# Tuning a minibinder against a Treponema DUF4160 protein

The target was a DUF4160 domain-containing protein from Treponema.

Target sequence: MPSISRFFGIVIYMYPDDHNPPHFHALCDDRSCIVDINKAKAKGDLTKREKKLVEAWAEIHRNELLNNWDLMMRENRVNDIEPLK

Starting binder: MEALSEEDRRHLRRILRRHSIRELRRIIRRFDPDIEDVEGMSKSELIEHIIRIFARLVAEVLGEEEEDQ

Co-folded model of the target and the binder:
């Protein structure tokens, strides 16, 4: 399972063999954005409200996301982050 | 539908208690910049405010305005 987490129709995952700065992807339906982990800043096709939710989520999970980035770059693996339901 | 459940709130409290007061203030200033006197809030107050911010953001994403009949 490549996803790290999912909540409210948004799916979070990381891509292997990527480059700095640390980031993840947030997908909703056919739309997506890239989120810089250190800045918690989303760029892409999600709505403004969706980006804001993802950015807030990234802020509270920054350490877990950075740990997953390191794990993905080293081992092509991630740990799940407990979803909001 | 769509506000955070009590279980979600309890989970968020657990996560947020691991953060420093400085980090909690920064999150609030980013997502609720109109708040007054964030420096005077206790850690417990900061956490509860962030949970309210999350509940609003979730409601906005789910489009509660469209659930009206």
């Amino acid at each position: 399972m490549p996803s790290i987490s999912r909540f409210f129709g948004i799916v979070i995952y990381m891509y292997p063999d990527d480059h700095n700065p640390p980031h993840f992807h947030a997908l909703c339906d056919d739309r997506s954005c890239i989120v810089d982990i250190n800045k918690a800043k989303a760029k892409g096709d999600l709505t403004k409200r969706e980006k804001k939710l993802v950015e807030a989520w990234a802020e509270i999970h920054r350490n877990e996301l950075l740990n997953n980035w390191d794990l993905m770059m080293r081992e092509n693996r991630v740990n799940d982050i407990e979803p909001l339901k | 539908m769509e506000a955070l459940s009590e279980e979600d709130r309890r989970h968020l409290r657990r996560i947020l208690r691991r953060h420093s007061i400085r980090e909690l203030r920064r999150i609030i200033r980013r997502f609720d910049p109109d708040i007054e006197d964030v420096e005077g809030m206790s850690k417990s107050e900061l956490i509860e405010h962030i949970i309210r911010i999350f509940a609003r953001l979730v409601a906005e994403v789910l489009g509660e305005e469209e659930e009206d009949q």

All structures and binding effects here were computed rather than measured, and they may be mistaken.

## Facing the target's helix

The first design made the swap L57D in the binder's third helix, where leucine had rested against target K52 and L53. Carrying L57D, the binder was predicted to attach far less firmly than the starting sequence. No reliable bound arrangement emerged. Despite the lysine nearby, a charged aspartate was probably a poor substitute for leucine's greasy surface. The start remained the parent sequence, the best so far and the basis for the next design.

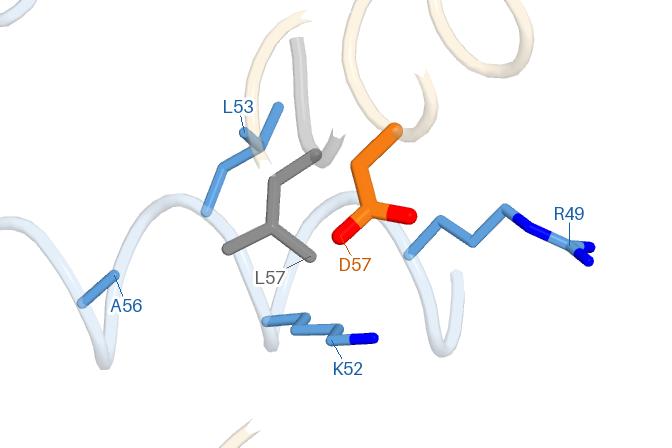
L57D near target R49, K52, L53 and A56, with the old side chain in gray, the new one in orange and target residues in blue. Each close-up shows one of several predicted models, with close polar atoms joined by dashes; the description keeps to bonds found in a majority of the models.

R30I, in the second helix, replaced an arginine that formed salt bridges with target E55 and E59 and hydrogen bonds to the backbone of target K39 and A40. The binder bearing R30I was expected to stick far worse than the parent sequence. It could not be placed on the target with confidence, plausibly because isoleucine's side chain offers neither charge nor hydrogen bond donors.

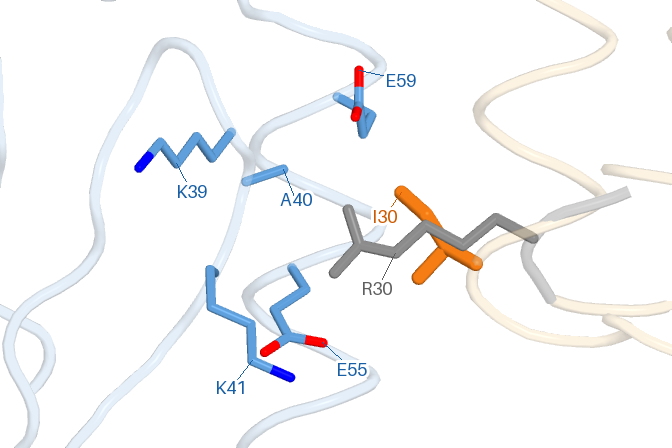
R30I beside target K39, A40, E55 and E59.

## The target's tail and hydrophobic patch

D8N changed a first-helix aspartate that lay against K85, the last residue in the target's tail. The prediction classed this swap as affinity-enhancing, and it entered the parent sequence. Binder N8 touched target L84 and K85 and hydrogen-bonded to the backbone of target P83, while binder S5 gained hydrogen bonds to the backbone of target K85. Unlike aspartate, asparagine can donate a hydrogen bond to a backbone carbonyl, which may have secured the tail.

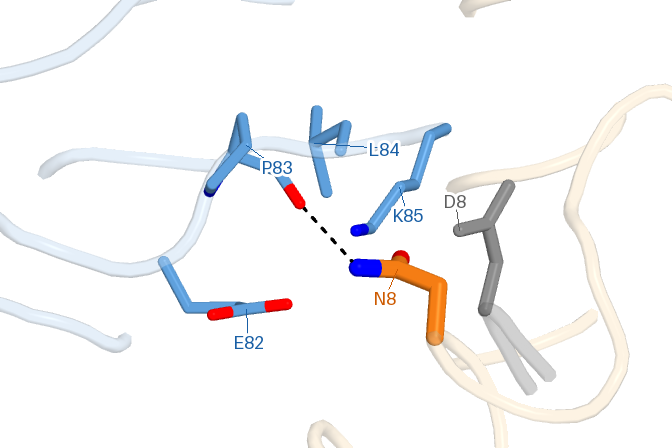
D8N alongside target E82, P83, L84 and K85.

F54Y added a hydroxyl to a third-helix ring nestled among target L53, A56, W57, I60 and L84. Predicted affinity was essentially unaltered, so the swap was not kept. Tyrosine touched the same hydrophobic residues. Binder N8 and H11 gained hydrogen bonds while S5 and N8 lost others, changes that may have cancelled out.

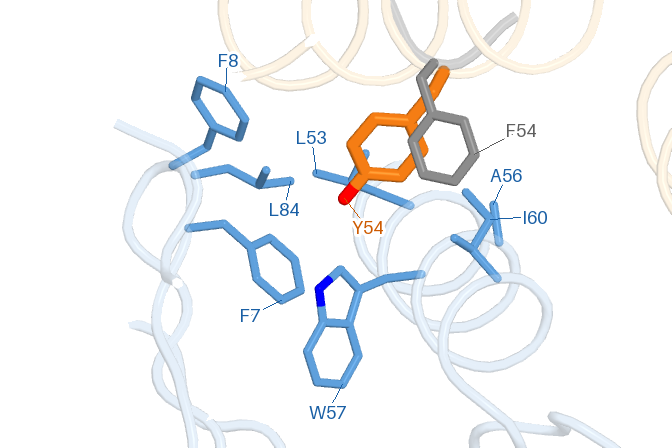
F54Y among target L53, A56, W57, I60 and L84.

The next design paired E60N with V61A. In the binder's third helix, E60 had leaned on target R49, and V61 on target R49, E50 and L53. The direction of predicted binding was downward. Binder N60 still met target R49, but A61 no longer reached it, and binder E67 picked up a salt bridge to it. Lost packing or the lost negative charge beside that arginine could have been responsible, but neither swap was tried alone.

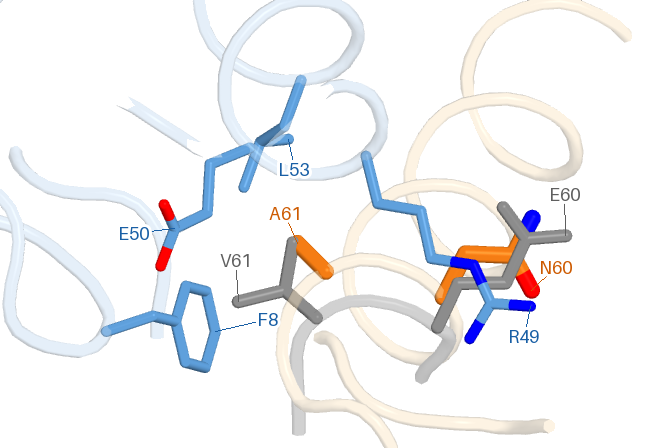
E60N and V61A with target F8, R49, E50 and L53.

F54L returned to the phenylalanine in the hydrophobic patch around target W57 and I60. In the model, this swap within the binding region favored binding, and it joined D8N in the parent sequence. Leucine touched only target I60 and L84. Meanwhile binder L4 moved from target F8 to L84, binder I15 reached target E64, and binder N8 added a hydrogen bond to the backbone of target K85. A smaller side chain may have let the rest of the binder settle more comfortably.

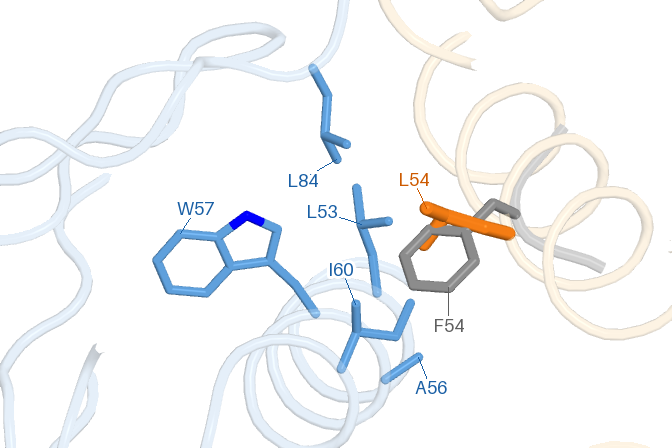
F54L facing target L53, A56, W57, I60 and L84.

## The target's glutamates

H11F replaced a first-helix histidine that lay against target E82. With H11F, the binder was predicted to hold on about as firmly as the parent sequence, which kept its histidine. Phenylalanine rested on the same glutamate, suggesting that either ring could supply this contact.

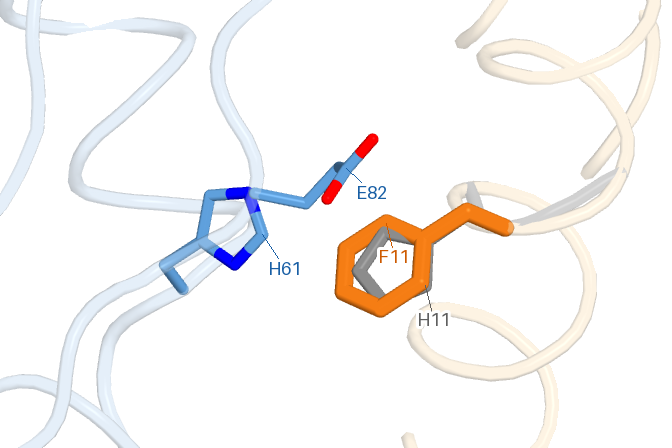
H11F near target H61 and E82.

R30D reversed the charge of the binder arginine that bridged target E55 and E59 and bonded to the nearby backbone. The binder bearing it was expected to stick worse than the parent sequence. Aspartate lost those bonds and sat close to the like-charged target E59, while binder E23 and R26 lost salt bridges to target R62 and E59, respectively. As with isoleucine, losing arginine's network was the likely cost. The contacts did not explain why this drop was milder, and the parent sequences differed.

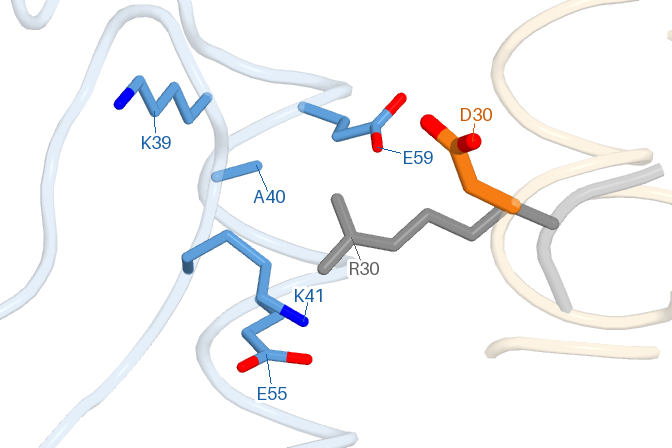
R30D with target K39, A40, E55 and E59.

I27K put a positive charge in the second helix, where isoleucine had pressed against target E59. The swap was computed to be strongly affinity-reducing. Lysine did form a salt bridge with target E59 and a hydrogen bond to its backbone, but it also approached the positive target R62. In the binder's first helix, L12 lost target L84, and I15 lost target H61 and E64. Repulsion and disturbed packing probably outweighed the new bonds.

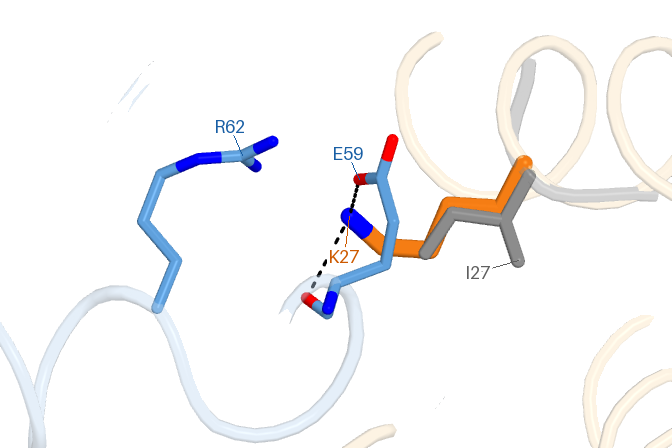
I27K next to target E59 and R62.

## Around target F8, L53 and L84

V58Y enlarged a third-helix valine that touched target F8 and L53. Predicted affinity was compromised relative to the parent sequence. Tyrosine kept both neighbors and added target F7 and L84, but binder L12, H19 and E23 lost their contacts with target L84, I60 and R62, respectively. The bulky ring may have wedged other parts of the interface apart.

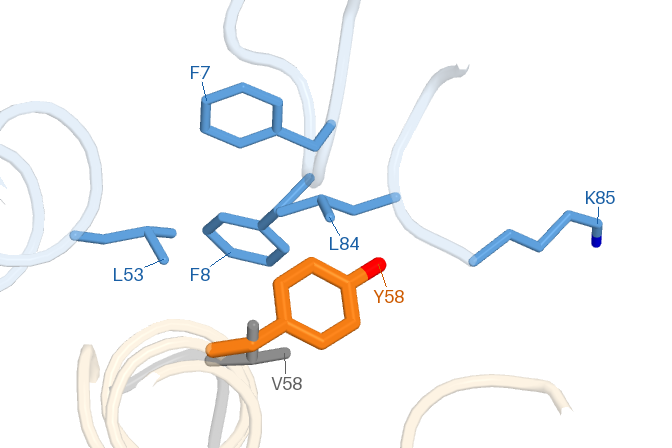
V58Y among target F7, F8, L53 and L84.

L62R, a turn farther along that helix, changed a leucine lying against target F8. Modelled binding moved neither clearly up nor down, and the parent sequence stood. Arginine maintained the contact, probably because its long side chain can also lie against an aromatic ring.

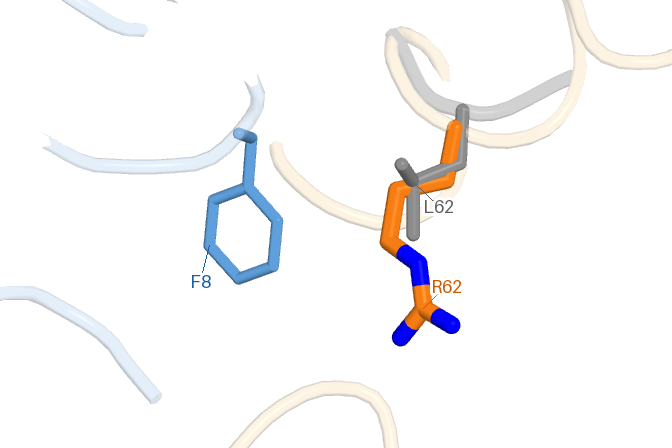
L62R beside target F8.

L4A shortened a leucine in the binder's opening loop that touched target L84. Its predicted influence on binding was about neutral, and it was not carried forward. Alanine made no lasting contact, and binder S5 lost its hydrogen bonds to target K85. This suggested that the loop contributed little, and that the earlier gain from D8N owed more to the asparagine itself.

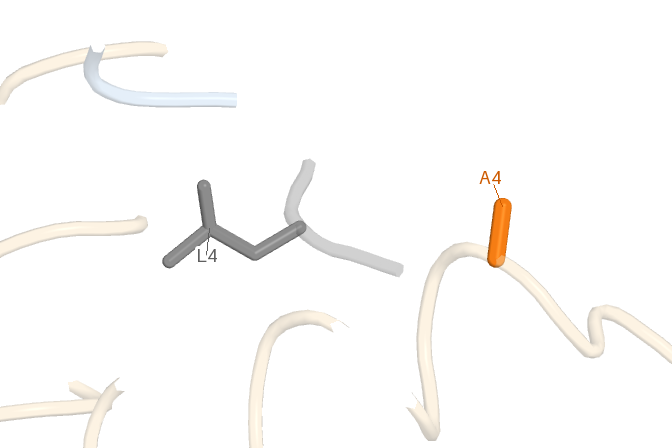
L4A with the old binder overlaid on the new pose and no target residue near enough to draw.

L54A and L57I came together in the third helix. Binder L54 had touched target I60 and L84, and binder L57 had touched target K52 and L53. Carrying both swaps, the binder was predicted to attach with roughly equal firmness, leaving the parent sequence unchanged. Alanine only grazed target I60, while isoleucine preserved leucine's contacts. Binder V58 reached target L84 and binder E60 formed a salt bridge with target K52, perhaps making up for lost packing.

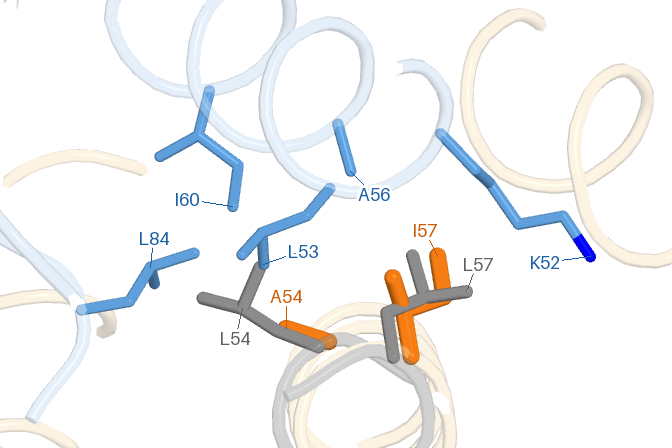
L54A and L57I opposite target K52, L53, I60 and L84.

Another design combined N8Q and V58D. Binder N8 had bonded to the backbone of target P83 and K85, while binder V58 sat against target F8 and L53. This binder was expected to stick far worse than the parent sequence. It shifted on the target, with glutamine merely touching target K85 and aspartate retaining only target F8. Lost backbone bonds and a charge in a hydrophobic patch were both plausible causes, and the pairing could not separate them.

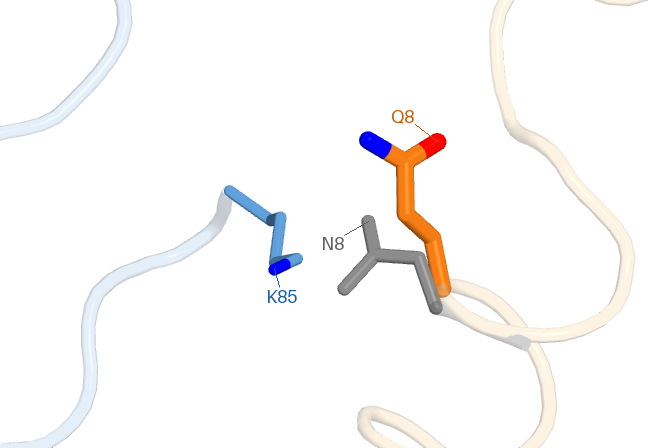
N8Q near target K85, with the old binder overlaid on the new pose.

## The target's loops and neighboring charges

E65R and E66A changed two glutamates at the far end of the third helix. Binder E65 had only brushed target F8, and binder E66 had no consistent partner. The pair was classed as affinity-enhancing in the prediction and joined the parent sequence. Binder R65 formed a salt bridge with target E50 and a hydrogen bond to the backbone of target F8, while binder E64 gained a salt bridge with target R49. The alanine found no stable contact. Arginine's bonds offered a likely explanation, but neither swap was isolated, and removing the neighboring negative charge may also have helped.

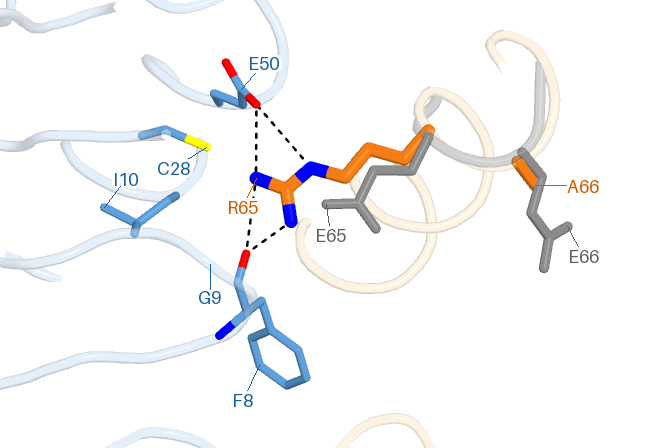
E65R and E66A with target F8, G9, I10, C28 and E50.

L12P and R30Q altered the first-helix leucine that touched target L84 and the second-helix arginine that bridged target E55 and E59. Predicted affinity was severely compromised compared with the parent sequence. Proline made no lasting contact, glutamine simply rested against target E59, and binder L4 and S5 let go of the target's tail. Proline may have distorted the helix while glutamine gave up arginine's bonds, though their separate costs were unknown.

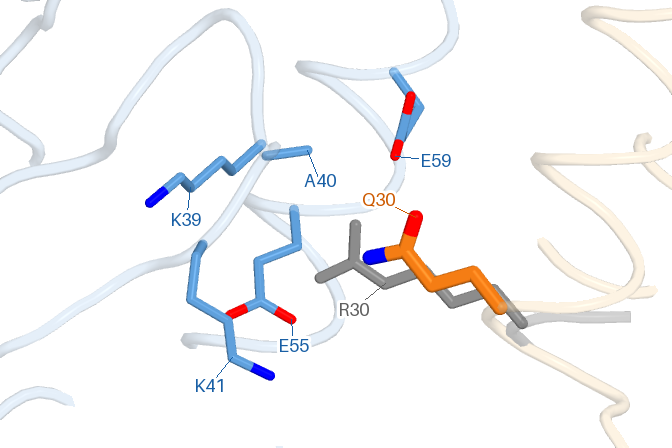
R30Q near target K39, A40, E55 and E59.

## The whole interface

The best design overall carried D8N, F54L, E65R and E66A. It was predicted to bind far better than the start, with a confidently modelled interface.

Final binder: MEALSEENRRHLRRILRRHSIRELRRIIRRFDPDIEDVEGMSKSELIEHIIRILARLVAEVLGERAEDQ

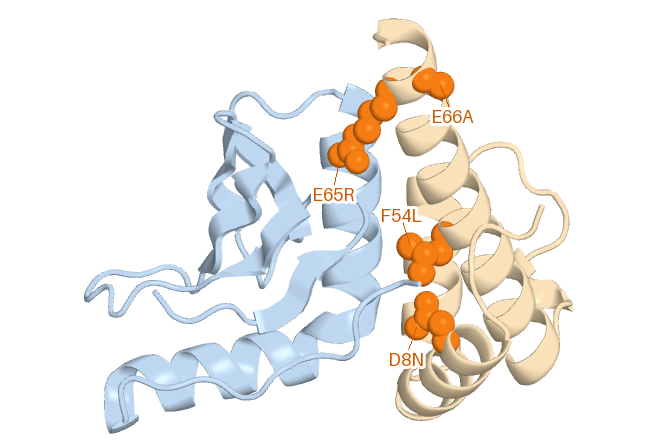
The final complex, with the target in pale blue, the binder in pale orange and side chains that differ from the start as orange spheres.

The predictions favored a hydrophobic center of moderately sized side chains, with binder L54, L57, V58 and V61 covering target F8, L53, I60 and L84. Leucine was preferred over an aromatic ring at binder position 54, and alanine there was tolerated alongside isoleucine at 57. Binder positions 4, 11 and 62 each accepted the one swap tried.

Around that center, the predictions favored hydrogen bond donors that reached the target's backbone: asparagine at binder position 8, arginine at 30, and arginine at 65, tested only with alanine at 66. Both arginines also paired with target glutamates. They argued against replacing binder R30, or placing aspartate at 57, lysine at 27 or tyrosine at 58. Aspartate at 58, proline at 12 and alanine at 61 also looked risky, though each appeared only in a paired swap.